Student: The target is general stress protein CsbD from a Bacteroidales bacterium, possibly just one domain of it: MNKYVKPSRNDQIWIDQKEKLLLRYSDLSDTDLYFEAGRKREMIERLGVKLGKSDAEMYLIFKSLN

The starting antibody Fv, numbered sequentially along each chain, is: VH: QVQLQESGPGLVKPSETLSLTCTVSGGSLRNSLLTWIRQPPGKGLEWIGYIFYGLSPNYNPSLKSRVTISVDTSKSQFSLKLSSVTAADTAVYYCATIDLGTKSRDPTEFVWGHGTTVTVSS VL: DIQMTQSPSSVSASVGDRVTITCRASQGVIGLLAWYQQKPGKAPKLLIYAASILQSGVPSRFSGSGSGTDFTLTISSLQPEDFATYYCQQLYDNPWTFGQGTKVEIK

The predicted pose of the binder on its target:
């Protein structure tokens, strides 16, 4: 029987947030939300530019996803 | 243009539940932080809480045990219930929405209702 | 709770004056700061959000600045319709607290 790896709690939180972002913002895609390990902040900055939101507004958006 | 109007009883007896409804026209409830704020007579503003549709609400810890915010998208309404009221809950109650947008470059929009006075008295 | 302290509590000013109101947070709020104008018997009206972003329809004589803990609302040339009470609010951490207000009144 193969073991399977469950996402960590942080990974699951991100998976949930990503799904909510894709539902909320109709012109976002999976590629807009892609990042390499350790580079999530850079993705959030690119997302802010795409959405036309300041860093403060982006924080509020992410807080509203929980 | 998005418009908000609070409604509900203006007089509530102590120990009972205050119940208010905010009716939203010209916009969608699904993409906004649906917020309640109050202002006691002659005093400043107190944030009560918000809900984003389909997610867990966020309540002011000072009120959390007595507060419920709920949404009815079919009626384009969201509501406030505050249980076990006392004279300290007498205030003007405002609903408000913060629209964070649904597309790239949608602006952030804050809209407030007109306010409704609730008096808690025997 | 993050305490928001406004200064001054009131200001007496004439039409055409430059008016500056400050708001200090007890801890950093990363620019998640709104400014409101409230006239007697009316709901608050948003002027500035995210510390410096002017709400659509708000006259350009209103501006906001600051980050972290110290924020300023400026009215560059006070007009008769600007006599009101002004509030700041942080939207960074629960509860989203307001300042106590600053009343701007006719000298």
């Amino acid at each position: 029987m193969n073991k399977y790896v469950k996402p960590s709690r942080n990974d699951q939180i991100w998976i949930d947030q990503k799904e909510k972002l894709l539902l909320r913002y109709s012109d976002l895609s999976d590629t807009d939300l892609y990042f390499e390990a350790g580079r999530k902040r850079e993705m959030i900055e690119r997302l802010g530019v795409k959405l036309g939101k300041s860093d403060a507004e982006m924080y509020l958006i992410f807080k509203s996803l929980n | 243009q998005v418009q908000l109007q609070e409604s509900g009883p203006g007089l509530v007896k102590p120990s009972e539940t205050l119940s208010l409804t905010c009716t939203v026209s010209g916009g969608s409830l699904r993409n906004s932080l649906l917020t309640w704020i109050r202002q006691p007579p002659g005093k400043g503003l107190e944030w009560i809480g918000y809900i984003f549709y389909g997610l867990s609400p966020n309540y002011n810890p000072s009120l959390k045990s007595r507060v419920t915010i709920s949404v009815d998208t079919s009626k384009s309404q969201f509501s406030l219930k505050l249980s076990s009221v006392t004279a300290a809950d007498t205030a003007v109650y405002y609903c408000a929405t913060i629209d964070l947008g649904t597309k790239s470059r949608d602006p952030t929009e804050f809209v407030w209702g007109h306010g409704t006075t609730v008096t808690v008295s025997s | 709770d993050i305490q928001m302290t406004q200064s001054p509590s009131s200001v007496s000013a004439s039409v055409g004056d430059r008016v500056t109101i400050t708001c200090r947070a007890s801890q950093g709020v990363i620019g998640l700061l709104a400014w409101y104008q409230q006239k007697p018997g009316k709901a608050p009206k948003l002027l500035i959000y995210a510390a410096s972003i002017l709400q659509s329809g708000v006259p350009s004589r209103f501006s906001g600045s600051g980050s972290g803990t110290d924020f300023t609302l400026t009215i560059s040339s006070l007009q008769p319709e600007d006599f009101a009470t002004y509030y700041c609010q942080q939207l960074y951490d629960n509860p989203w607290t307001f300042g106590q207000g600053t009343k701007v009144e006719i000298k």

All structures and outcomes here are predictions from modeled complexes, not measurements.

Does LC N94D reduce binding to the target?

Tutor: No, it is predicted to increase it. In CDR-L3, N94 only grazes target K63, whereas the negatively charged D94 forms a salt bridge with it. LC D93 gives up its own bridge to that lysine and LC Y92 loses a backbone hydrogen bond to it, but LC W96 now rests against it. Position 94 seems the better place for the acid. This becomes the working design.

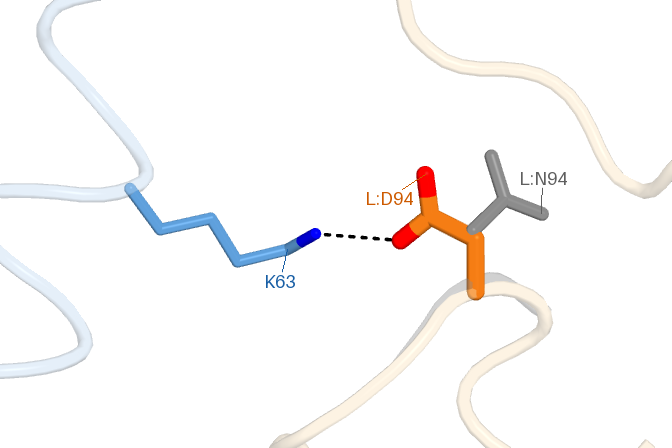
LC N94D beside target K63, with the old side chain in gray, the new one in orange and target residues in blue. These views use one predicted model apiece and draw its polar contacts as dashes; a bond that most other predictions lack is treated as absent in the text.

Student: Is binding impaired by LC L91K?

Tutor: Yes, severely, in the prediction. L91 in CDR-L3 lightly touches target L60, and with lysine there is no reliable pose to inspect. A charge is probably hard to accommodate so near a hydrophobic contact. Leucine stays.

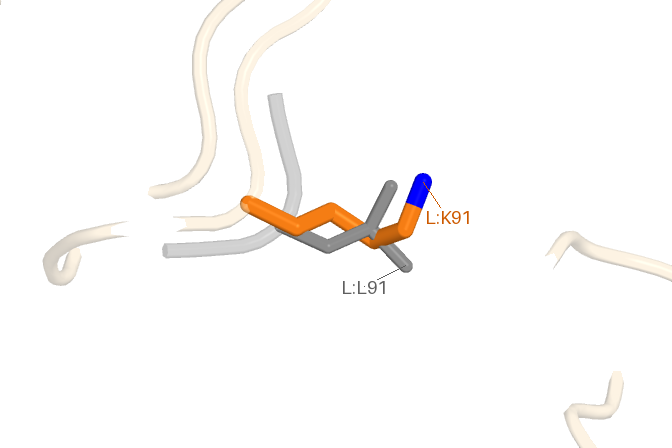
LC L91K, with no target residue close enough to be drawn.

Student: Predict the direction in which HC S104N shifts affinity.

Tutor: Downward; affinity likely drops. S104 in CDR-H3 hydrogen-bonds to target D27 through both backbone and side chain, and lies against target L51. Asparagine only skims them, and HC T102 loses its backbone pairing with target S26. New contacts elsewhere, including HC L33 against target S64, do not compensate. Serine's short hydroxyl side chain appears to fit this spot particularly well, and it remains.

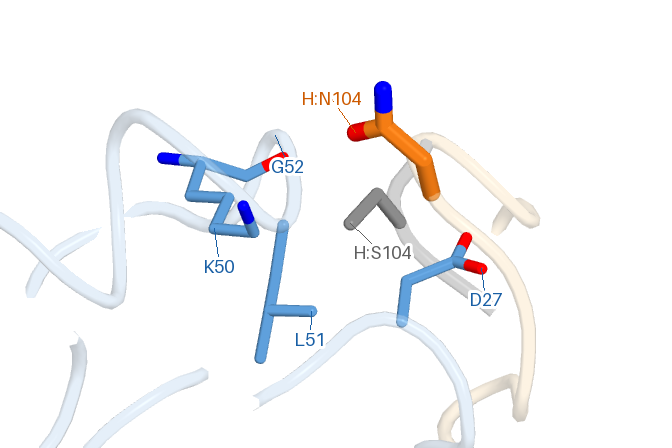
HC S104N with target D27, K50, L51 and G52.

Student: Should LC D94Y be considered a downgrade from the working design?

Tutor: Yes, a large predicted downgrade. Tyrosine cannot keep the salt bridge to target K63, and the complex no longer models convincingly. Since neutral asparagine was workable here, the ring's bulk may add to the cost of losing the charge. D94 is kept.

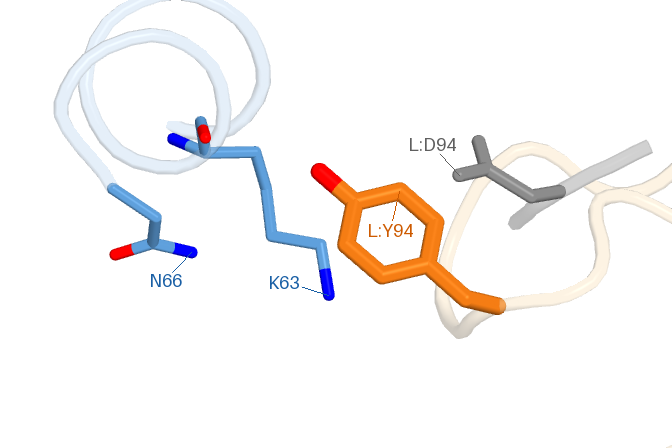
LC D94Y with target K63 and N66.

Student: Will the target be bound less tightly after HC G101D?

Tutor: Yes, much less tightly, by prediction. G101 in CDR-H3 just brushes target R24 and Y25. The aspartate variant has no trustworthy pose, so contacts cannot explain the result. The loop may need glycine's flexibility or lack of a side chain, and glycine stays.

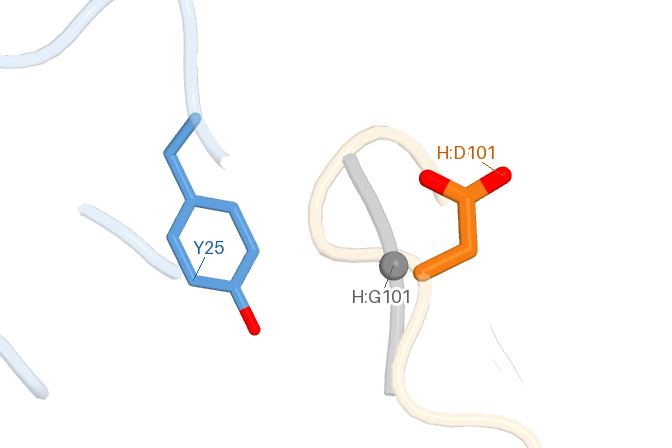
HC G101D beside target Y25.

Student: Is HC R105K worse at binding than the working design?

Tutor: No, it is predicted to be better. Both residues hydrogen-bond to the backbone of target V49 and pair backbone to backbone with target L51. The visible difference is nearby, where HC T102 gains a backbone hydrogen bond to target S26. Lysine keeps the positive charge with a smaller tip, which perhaps lets CDR-H3 settle better. It joins the working design.

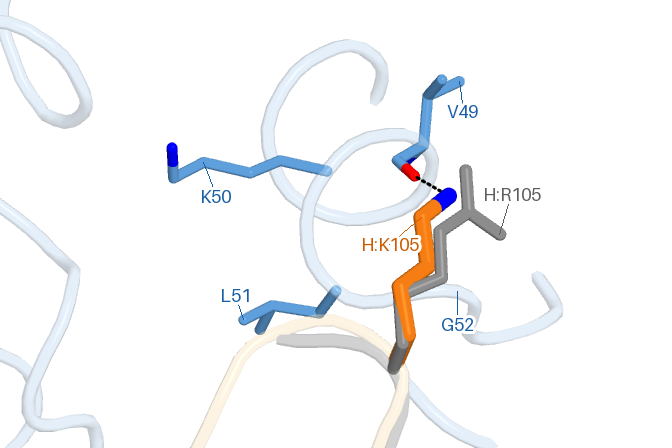
HC R105K with target V49, K50, L51 and G52.

Student: Does LC A50M reduce binding?

Tutor: No, predicted binding holds about level. Alanine in CDR-L2 has only glancing contact with target S54 and E57, while methionine reaches far enough to lie against target A56 and E57. There seems to be room here but little reward for filling it, so the working design keeps alanine.

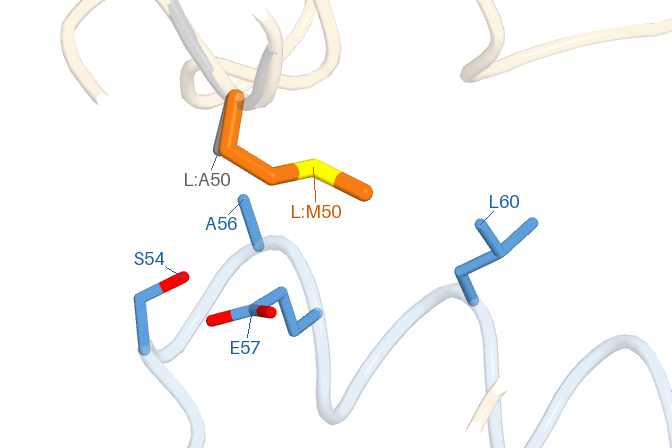
LC A50M with target S54, A56, E57 and L60.

Student: Is binding impaired by HC G101Y?

Tutor: Yes, the prediction is heavily impaired binding. Where glycine hardly met the target, tyrosine presses against target R24, Y25, I61 and L65 and hydrogen-bonds to S64 and the backbone of I61. However, HC T102 loses its backbone bonds to target S26, and HC L55 leaves target K20. The ring apparently makes its contacts by displacing more useful ones. It is not adopted.

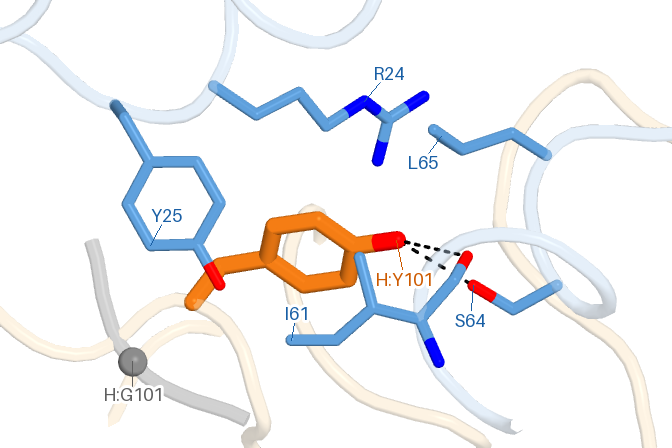
HC G101Y among target R24, Y25, I61, S64 and L65.

Student: Which way does HC L33I + HC P107G + LC Y92F + LC D94N shift affinity?

Tutor: Downward; affinity likely drops a long way. HC I33 still meets target L60, HC G107 grazes target K53 as proline did, and LC F92 stays against target Y59. LC N94, though, has no stable contact in place of the salt bridge to target K63, and HC T102 loses a backbone bond to target S26. Undoing the earlier gain at 94 plausibly contributes, and replacing proline with glycine could loosen CDR-H3, but the effects cannot be separated. None is carried forward.

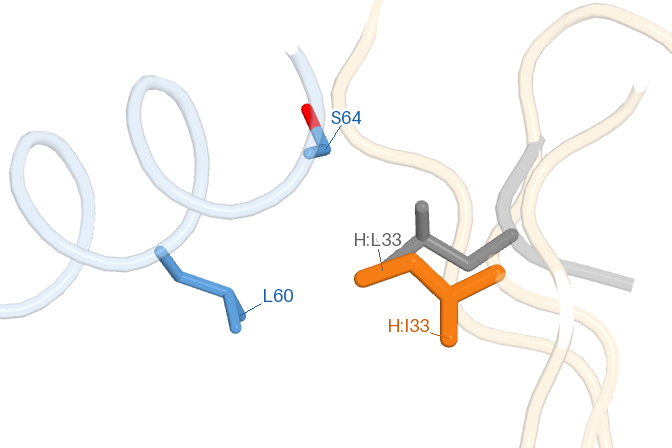
HC L33I with target L60 and S64.

Student: Would LC L32N count as a downgrade?

Tutor: Yes, a steep one in the predictions. L32 in CDR-L1 nestles against target A56, Y59 and L60, and the asparagine variant cannot be placed with any certainty. A polar amide is probably a poor match for that largely nonpolar patch. The working design is unchanged.

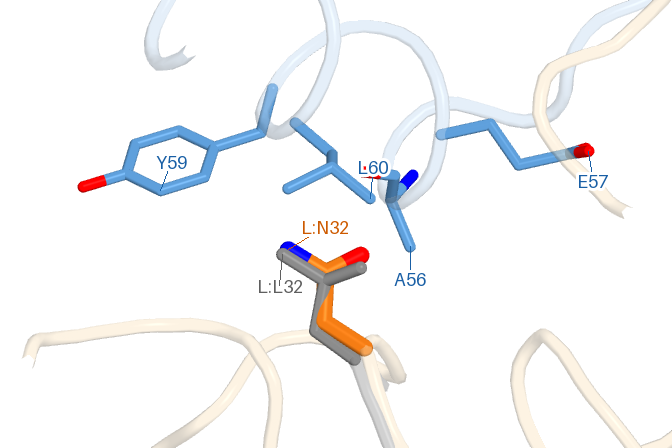
LC L32N, laid onto the earlier design's pose, with target A56, E57, Y59 and L60.

Student: Will the target be bound less tightly after HC S56K + HC T102S + LC G31E + LC L32V?

Tutor: No, it is expected to be bound more tightly. HC K56 and LC E31 remain peripheral, just brushing target N66 and A56 respectively. HC S102 preserves threonine's backbone bonds to target S26. LC V32 no longer reaches target L60 but still covers A56 and Y59, and LC Y92 gains a backbone hydrogen bond to that tyrosine. Valine keeps position 32 hydrophobic, which may be why it is tolerated, although no single mutation can take credit for the gain. All four enter the working design.

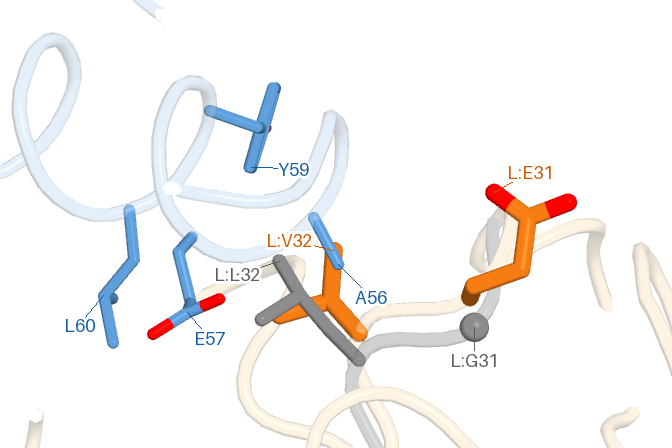
LC L32V + LC G31E with target A56, E57, Y59 and L60.

Student: Is HC G101W worse at binding than this working design?

Tutor: Yes, far worse, as modeled. Tryptophan replaces glycine's faint contact with packing against target L21, R24, Y25, I61 and L65. Meanwhile HC S102 loses its backbone bonds to target S26, and HC S104 loses its backbone bond to target D27. With aspartate, tyrosine and tryptophan all faring badly, the loop seems to need glycine here, so it stays.

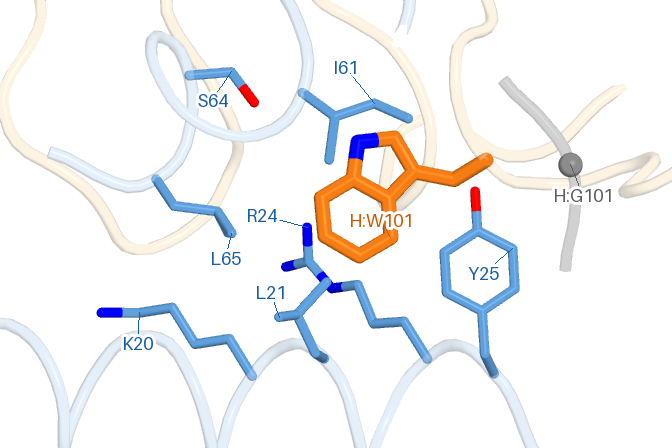
HC G101W among target K20, L21, R24, Y25, I61, S64 and L65.

Student: Does HC S104D reduce binding?

Tutor: Yes, it sharply reduces predicted binding. Serine's hydrogen bonds to target D27 and its packing against target K50 and L51 give way to a faint touch on L51. HC S102 also loses its bonds to target S26. Aspartate cannot donate a side-chain hydrogen bond and likely repels D27, which could explain why it costs more than asparagine did. Serine is retained.

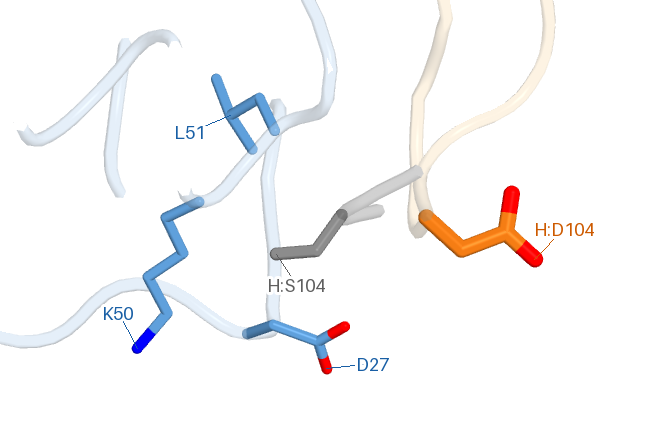
HC S104D with target D27, K50 and L51.

Student: Is binding impaired by HC T108R?

Tutor: Yes, it is predicted to be badly impaired. T108 in CDR-H3 hydrogen-bonds to both target K53 and E57. Arginine forms a salt bridge with E57 but brings its positive charge close to K53, and the backbone bonds from HC S102 and S104 to target S26 and D27 disappear. A small neutral hydroxyl can serve both oppositely charged partners, which probably makes threonine the better fit. It stays.

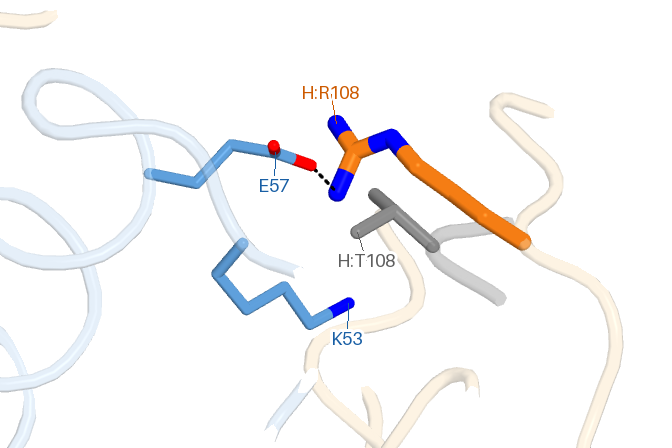
HC T108R with target K53 and E57.

Student: Predict the direction in which HC S104G shifts affinity.

Tutor: Downward; affinity likely falls. Glycine keeps the backbone bond to target D27 but loses the side-chain bond and the packing against target K50 and L51. HC S102 again lets go of target S26. Smallness alone is apparently not enough, and the hydroxyl seems to matter. The working design keeps serine.

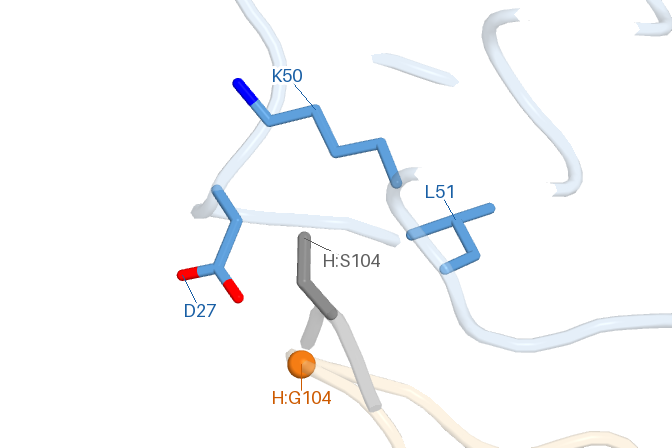
HC S104G with target D27, K50 and L51.

Student: Which design is best overall?

Tutor: The one carrying HC S56K + HC T102S + HC R105K + LC G31E + LC L32V + LC N94D. Its interface is confidently modeled, and it is predicted to bind far better than the start: VH: QVQLQESGPGLVKPSETLSLTCTVSGGSLRNSLLTWIRQPPGKGLEWIGYIFYGLKPNYNPSLKSRVTISVDTSKSQFSLKLSSVTAADTAVYYCATIDLGSKSKDPTEFVWGHGTTVTVSS VL: DIQMTQSPSSVSASVGDRVTITCRASQGVIEVLAWYQQKPGKAPKLLIYAASILQSGVPSRFSGSGSGTDFTLTISSLQPEDFATYYCQQLYDDPWTFGQGTKVEIK

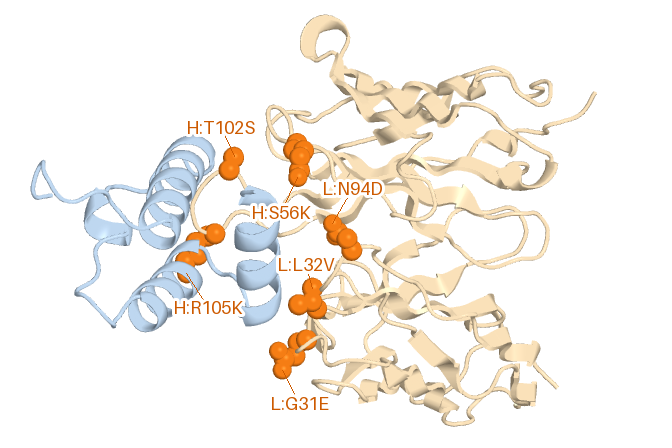
The whole final complex, with the target in pale blue, the binder in pale orange and side chains that differ from the start as orange spheres.

Student: What does this target want from a binder?

Tutor: The predictions favor a CDR-H3 that hydrogen-bonds, largely through its backbone, to target Y25, S26 and D27 and to V49, L51 and K53. That goes with glycine at HC 101, serine at 104, lysine over arginine at 105, and threonine at 108 between target K53 and E57.

They also favor nonpolar and aromatic side chains over the target's helical surface: LC I30, V32 and Y92 around target Y59, and HC L33 and L100 with LC L91 and W96 around target L60. HC F52 and L55 cover target R24, K20 and L65, and an acid at LC 94 pairs with target K63.

They disfavor polar or charged replacements at LC 32 and 91, an acid facing target D27, and arginine beside target K53. Bulky rings at HC 101 are also best avoided, since their added contacts come at the expense of the backbone bonds to target S26.